# Reshaping an antibody Fv against a bacterial sulfurtransferase

The binder, an antibody Fv, covers a surface of helices and loops on a sulfurtransferase from a Poribacteria bacterium. One part of this surface is largely nonpolar and flanked by arginines, while the other is rich in acidic and amide side chains. All structures and effects on binding described here are computed, and none has been tested by experiment.

Target: MKTPMDLVLEAKQEIPEVSVDELKGKLDRDDNLVLIDVREGEEFSQGCIPSAIHMSRGTLEFQIGSQVPNQDQEIVLYCAAGARSLLAAQSLEKMGYKSLFSVEGGFRQWLDEGYEVASVEY

Starting design: VH: QVQLQQSAAELARPGASVKMSCKASGYKRPSSNVHWVKQRPGQGLEWIGYILLGNGETEYNQNFKDKTTLTADKSSSTAYMQLNSLTSEDSAVYYCARKEGVILFAYWGQGTLVTVSA VL: DIVLTQSPASLAVSLGQRATISCRASESLEFDYLDFFNWFQQTPGQPPKLLIYGAFLLASGVPARFSGSGSGTDFSLNIHPMEEDDTAMYFCQQHTGLPLTFGGGTKLEIK

Predicted structure:
Amino acid sequence: MKTPMDLVLEAKQEIPEVSVDELKGKLDRDDNLVLIDVREGEEFSQGCIPSAIHMSRGTLEFQIGSQVPNQDQEIVLYCAAGARSLLAAQSLEKMGYKSLFSVEGGFRQWLDEGYEVASVEY
Amino acid sequence: QVQLQQSAAELARPGASVKMSCKASGYKRPSSNVHWVKQRPGQGLEWIGYILLGNGETEYNQNFKDKTTLTADKSSSTAYMQLNSLTSEDSAVYYCARKEGVILFAYWGQGTLVTVSA
Amino acid sequence: DIVLTQSPASLAVSLGQRATISCRASESLEFDYLDFFNWFQQTPGQPPKLLIYGAFLLASGVPARFSGSGSGTDFSLNIHPMEEDDTAMYFCQQHTGLPLTFGGGTKLEIK
Repeated sequence: MKTPMDLVLEAKQEIPEVSVDELKGKLDRDDNLVLIDVREGEEFSQGCIPSAIHMSRGTLEFQIGSQVPNQDQEIVLYCAAGARSLLAAQSLEKMGYKSLFSVEGGFRQWLDEGYEVASVEY
Repeated sequence: QVQLQQSAAELARPGASVKMSCKASGYKRPSSNVHWVKQRPGQGLEWIGYILLGNGETEYNQNFKDKTTLTADKSSSTAYMQLNSLTSEDSAVYYCARKEGVILFAYWGQGTLVTVSA
Repeated sequence: DIVLTQSPASLAVSLGQRATISCRASESLEFDYLDFFNWFQQTPGQPPKLLIYGAFLLASGVPARFSGSGSGTDFSLNIHPMEEDDTAMYFCQQHTGLPLTFGGGTKLEIK
């Protein structure tokens, strides 16, 4: 029987990862990518990576088609620490998205590097 | 290849201050936490705090907040630690350490020995 | 502060046998289903060397005879077979919460 960590390690073999430093560079250059935060709404409301679009993992597959209709679009997914976003990327790969990356270390690593955080107030 | 070069051993008298350095080379990107760790002879490891080289923000272990001052020079990739009001309890080896991605303390400096004696 | 309690404080193991070192955390080290927990080796006069990160992942260049296990609050470092070069101090370390903390250490030597 597979454990959750077995699934994460399998996903690491299939889904390429980017570091938070690589992501920071892409955002500073204004590269053509869609950044998706797959955390729960409570997590997102407390802060996120600038330019992130929130699509919680539980609803991602139902939202992504209208938000990112071009399956060749570069999509970068992150969660709190990098485990959930790997699994999310696998699901999008099954839907036919061809350019998927997961952020190694997630939002926690982004904070550890001291990078700017966007506020989600209302 | 990442290397951390620490400054030479210090011999100081009680009440004095010392300032040591930790210079990184081989990093491809400019920003990283530099952590500092104390080890008294024959004893365990104590985390002192860190400094972000990119913006100068610091985080201190409360036990060291009044004892230490962490600073950095981003242009030379060098972090500094100053120890104030030295006592014999400050005699230790002080290490700097840095991460590689998600791997905390992947790189360690060789340590700076501080000896406080009258 | 998260307290890490290592046991035993000292251990002597015959060459070729199994050495097991335990570390217990005062609270769970899990964040987002990952354990932020490391093992370090330190020989006299040297800085610590990372052996294991993420509770079970081998650091680069570390021999396969080292392994880590456990989750949450209870962790173990296993060395099998024990070799002469493994004589050292071993420390566990957490980075789930601030301040970062280390275990008190375990001295491992050949019996």

The prefixes H: and L: mark the binder's heavy and light chains, and unprefixed residues belong to the target. Numbering is sequential along each chain, not a standard antibody scheme. Initially, the light chain covers M5, A80, A81, R84 and R108, while the heavy chain meets D21, E104, Q109, D112 and E113. Each candidate is built from and compared with the template, the best design so far.

## H:S32N + L:F36Y

H:S32, in CDR-H1, only grazes E113, and L:F36, in CDR-L1, rests against R108. The model predicts improved binding, and this candidate becomes the template.

H:N32 forms hydrogen bonds with E113 involving the backbones of both residues, while L:Y36 keeps the ring against R108. H:R29 also shifts toward E22, forming a salt bridge. The new hydrogen bonds are a plausible source of the gain, although neither change is tried alone.

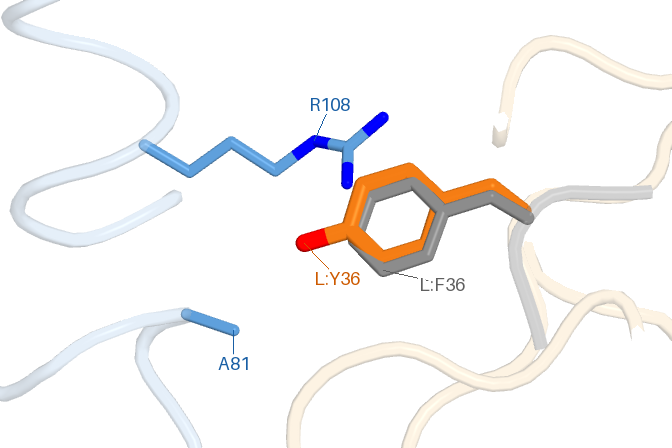
L:F36Y is shown with A81 and R108, with the old side chain gray, the new one orange and target residues blue. Only one of the repeated predictions is pictured each time, with dashes for its possible hydrogen bonds; the text counts only contacts that most of the models share.

## H:R29H + H:G101A + L:Y36R + L:F56Y

H:R29 pairs with E22, and the backbone of H:G101, in CDR-H3, hydrogen-bonds to Q109. L:Y36 contacts R108, and L:F56, in CDR-L2, covers M5 and L9. The variant is expected to bind far worse and is dropped.

It has no reliable modeled placement, so explanations are tentative. An arginine facing R108 could be repelled, and the added hydroxyl of L:Y56 may suit nonpolar neighbors poorly.

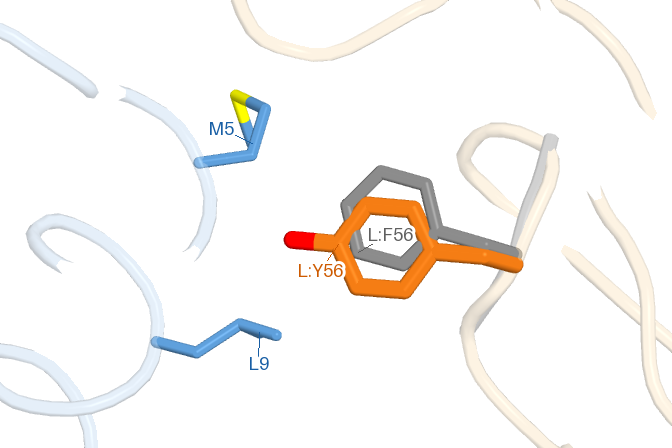
L:F56Y is shown with M5 and L9, with the variant laid onto the template's pose.

## H:S31G + H:V102I + L:L34A + L:L57E

H:S31 brushes D21 and E113, and H:V102 lies against E104 and Q109. L:L34 nestles among M5, A81 and A83, while L:L57 just reaches L9. These changes are predicted to leave a much poorer binder, so the template stands.

The model cannot place this candidate with confidence. Alanine may leave a gap where leucine fitted, and glutamate would bring charge near nonpolar L9.

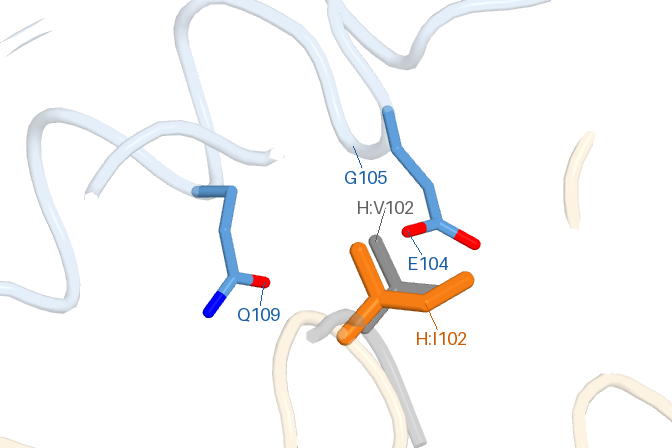
H:V102I is shown with E104, G105 and Q109.

## H:S31G + H:N32L

H:S31 has only glancing contacts with D21 and E113, whereas H:N32 hydrogen-bonds to E113. In the model, the variant performs worse than the template and is set aside.

H:G31 still grazes E113, but H:L32 makes no lasting contact, and H:R29 loses E22. Leucine's side chain cannot hydrogen-bond, which probably matters here, though glycine may also loosen the loop.

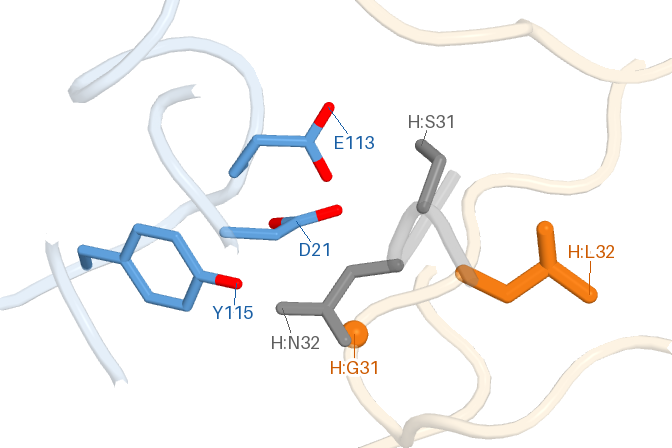
H:N32L + H:S31G is shown with D21, E113 and Y115.

## H:R29K + L:F31L

H:R29 lies against E22 and forms a salt bridge with it. The ring of L:F31, in CDR-L1, spans A80, A81 and R108. The modeled variant appears to be a far weaker binder and is not kept.

H:K29 retains the salt bridge but not the packing, and L:L31 reaches only R108. Reduced coverage of the alanines may contribute, but the contacts alone do not account for so large a loss.

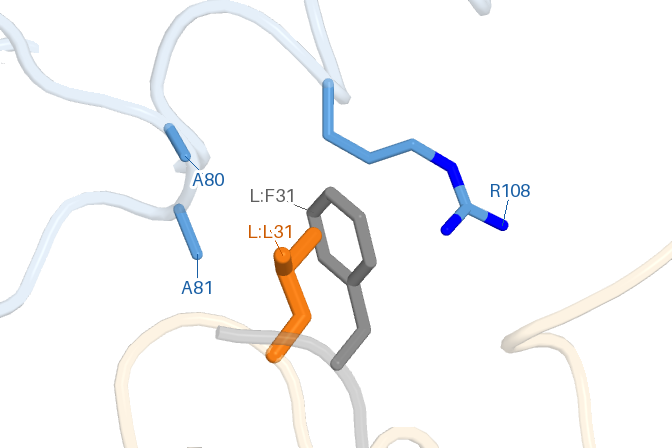
L:F31L is shown with A80, A81 and R108.

## H:S31K + H:N32Y + L:F31W + L:Y33V

H:S31 skims D21 and E113, and H:N32 hydrogen-bonds to E113. L:F31 covers A80, A81 and R108, while L:Y33 lightly touches M5. The prediction is severely impaired binding, and the template is retained.

No dependable complex emerges. Tyrosine and tryptophan are both bulkier than the residues they replace, so crowding at either contact is possible.

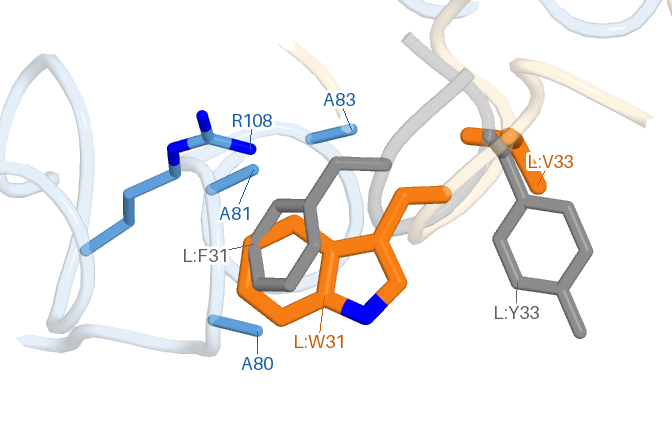
L:F31W + L:Y33V is shown with A80, A81, A83 and R108.

## H:G101W + H:V102S + L:F31L + L:L34F

H:G101 and H:V102 hold CDR-H3 against Q109 and E104. L:F31 and L:L34 share the patch around A81. This variant is computed to bind far worse and is discarded.

Its position on the target is uncertain. Tryptophan may not fit where glycine brings the backbone close to Q109, and both nonpolar light-chain contacts change shape at once. The result cannot be assigned to any single change.

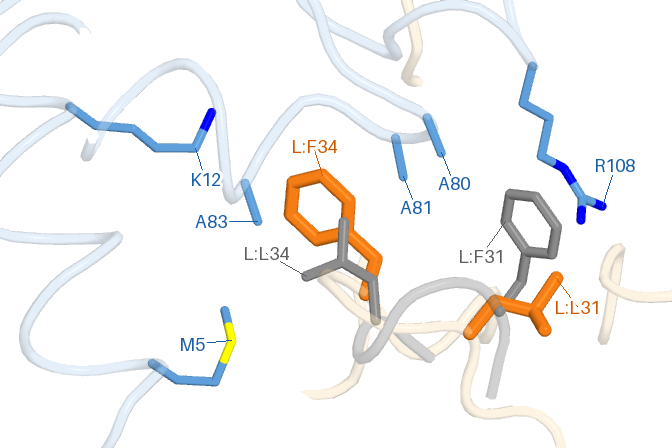
L:F31L + L:L34F, laid onto the template's pose, is shown with M5, K12, A80, A81, A83 and R108.

## H:G101N + L:L34I

H:G101 makes a backbone hydrogen bond to Q109, and L:L34 contacts M5, A81 and A83. The pair of changes is predicted to yield a much poorer binder, leaving the template in place.

The model finds no convincing arrangement. Glycine permits backbone shapes that other residues resist, and isoleucine branches closer to the backbone than leucine does. Either position may demand a precise shape, but every replacement of one comes with other changes.

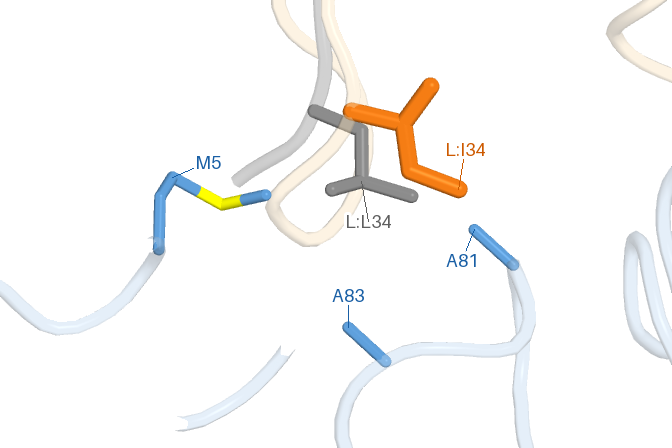
L:L34I, laid onto the template's pose, is shown with M5, A81 and A83.

## H:L52N + H:G54L + H:V102S + L:T96D

In CDR-H2, H:L52 skirts D112, E113 and G114, while H:G54 has no stable contact. H:V102 rests on E104 and Q109, and the backbone of L:T96, in CDR-L3, hydrogen-bonds to R108. The modeled variant outperforms the template and replaces it.

H:N52 hydrogen-bonds to the backbone of E113, and H:L54 reaches Y115. H:S102 hydrogen-bonds to E104 through both backbone and side chain while staying against Q109. L:D96 keeps the backbone bond and adds a salt bridge to R108. Elsewhere, H:N32 and H:K99 gain hydrogen bonds to E113 and Q109, respectively, and H:R29 loses E22.

Each new residue complements its partner, so the credit may be shared. H:V102S also appeared in a rejected candidate, which shows how companions can obscure what a change offers.

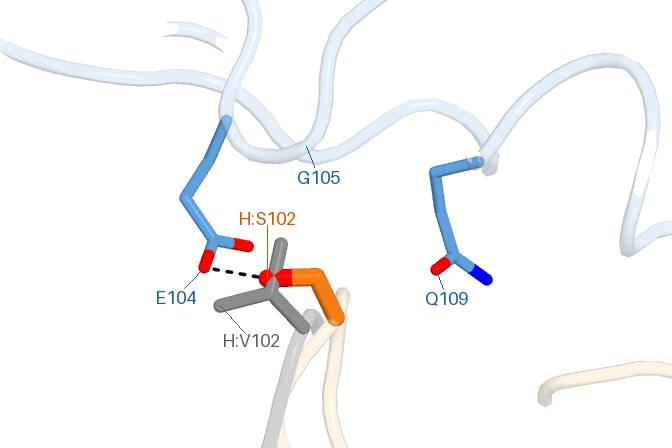
H:V102S is shown with E104, G105 and Q109.

## H:S31Y + H:N32K + L:F31E + L:D32M

H:S31 sits at the fringe of D21 and E113, beside H:N32 and its hydrogen bonds to E113. L:F31 covers A80, A81 and R108. L:D32 touches both alanines, bonds to the A81 backbone and forms a salt bridge with R84. The modeled candidate looks far weaker as a binder and is rejected.

Its binding geometry is unresolved. Methionine cannot pair with the charge of R84, and lysine, although attractive to glutamate, may be too long to reproduce asparagine's bonds.

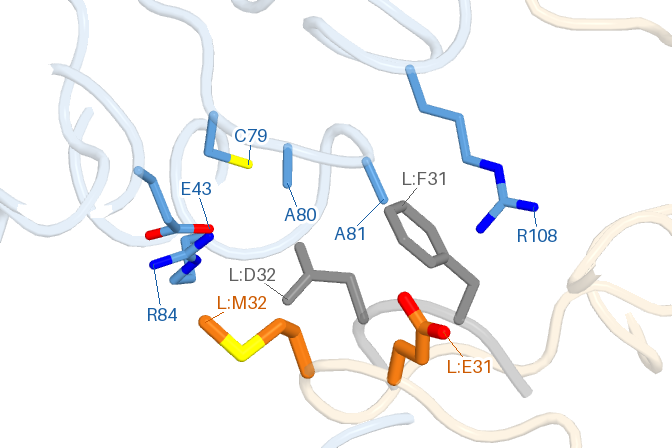
L:D32M + L:F31E is shown with E43, C79, A80, A81, R84 and R108.

## H:N33Q + L:F31K

H:N33 hydrogen-bonds to the backbone of D112, and L:F31 lies across A80, A81 and R108. The model predicts essentially unaltered binding, so the template stays.

H:Q33 preserves its bond, but L:K31 places positive charge near R108. L:D32 loses its bonds to A81 and R84, and L:D96 its backbone bond to R108. Meanwhile, H:N52 gains a bond to the D112 backbone, and L:Y33 settles against R84. These gains may offset the losses. The ring of L:F31 is therefore not indispensable in every setting.

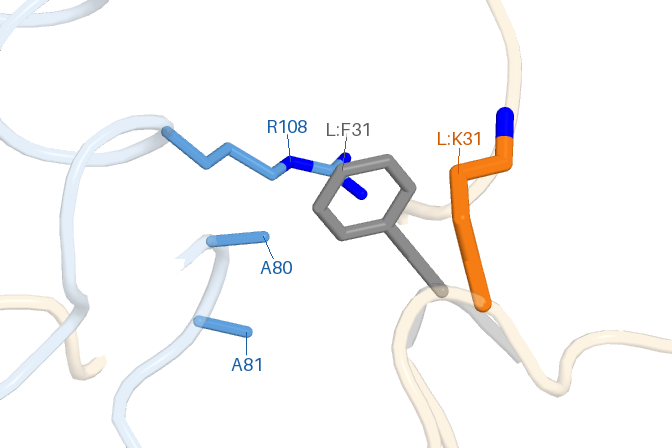
L:F31K is shown with A80, A81 and R108.

## H:N52Q + L:D96W

H:N52 bonds to the E113 backbone, and L:D96 holds R108 by a backbone hydrogen bond and a salt bridge. The variant is expected to bind much worse and is dropped.

It cannot be positioned reliably. Tryptophan removes the negative charge and adds considerable bulk, while glutamine's extra length may misplace the amide.

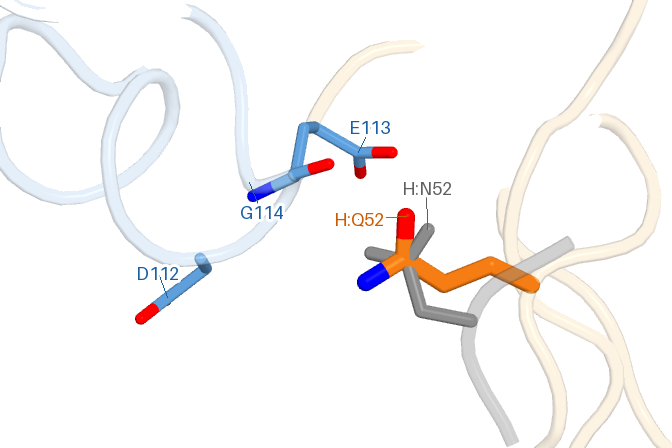
H:N52Q is shown with D112, E113 and G114.

## H:P30A + H:L54F + L:D32N + L:Y36R

H:P30 just touches D21, and H:L54 lies against Y115. L:D32 engages A80, A81 and R84, while L:Y36 rests on R108. These changes are predicted to make a far poorer binder and are not carried forward.

The model settles on no trustworthy complex. Neutralizing the partner of R84 and adding an arginine beside R108 both plausibly work against this positively charged region.

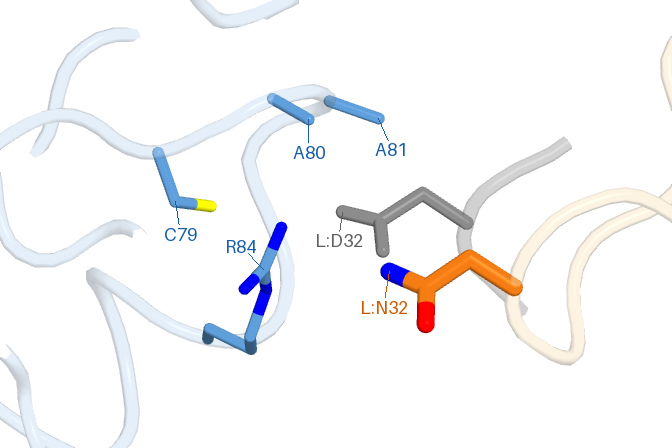
L:D32N, laid onto the template's pose, is shown with C79, A80, A81 and R84.

## L:L29V + L:D35Y

Both L:L29 and L:D35 lie in CDR-L1, and neither has a persistent target contact. The variant performs better than the template in the model and takes its place.

Neither new residue makes steady contact either, but H:L54 now also meets G114, and L:L57 packs against K12. The contacts offer no direct explanation, though a subtle reshaping of the loop could adjust how the Fv sits.

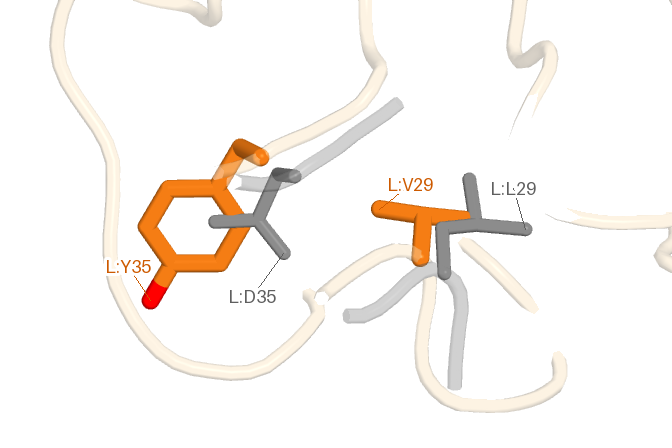
L:L29V + L:D35Y is shown with no target residue close enough to be drawn.

## The resulting design

This last template is the best overall, with a confidently modeled interface and far better predicted binding than the start. It carries H:S32N + H:L52N + H:G54L + H:V102S + L:L29V + L:D35Y + L:F36Y + L:T96D.

Final design: VH: QVQLQQSAAELARPGASVKMSCKASGYKRPSNNVHWVKQRPGQGLEWIGYINLLNGETEYNQNFKDKTTLTADKSSSTAYMQLNSLTSEDSAVYYCARKEGSILFAYWGQGTLVTVSA VL: DIVLTQSPASLAVSLGQRATISCRASESVEFDYLYYFNWFQQTPGQPPKLLIYGAFLLASGVPARFSGSGSGTDFSLNIHPMEEDDTAMYFCQQHDGLPLTFGGGTKLEIK

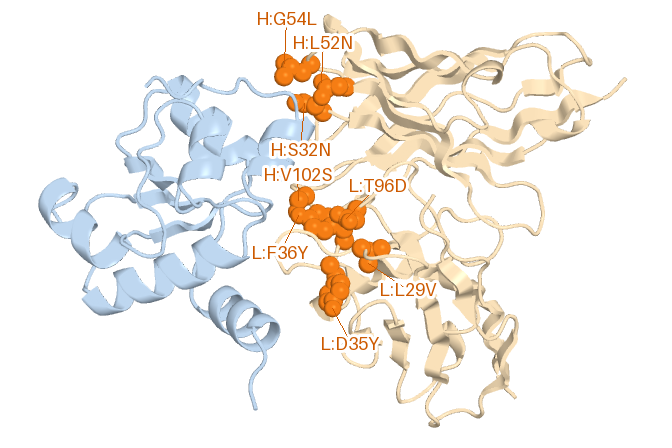
The whole final complex is shown with the target pale blue, the binder pale orange and the side chains that differ from the start as orange spheres.

## What this target asks of a binder

Along the target's acidic side, the predictions favor compact hydrogen-bonding residues: H:N32 and H:N52 at E113, an amide at H:33 for D112, and H:S102 at E104. H:K99 supplies a positive charge for D112, H:G101 brings the backbone to Q109, and H:L54 covers G114 and Y115.

On the light chain, they favor aspartates at L:32 and L:96 for R84 and R108, with the ring of L:Y36 against R108. L:L34, L:F56 and L:L57 provide nonpolar cover around M5, L9 and A83. L:F31 suits A80 and A81, although lysine is tolerated there alongside H:N33Q.

The predictions argue against arginine at L:36, replacing either aspartate, substituting H:G101 or H:N32, and reshaping L:L34. Because these changes always come in groups, each warning applies most firmly to the combinations tried.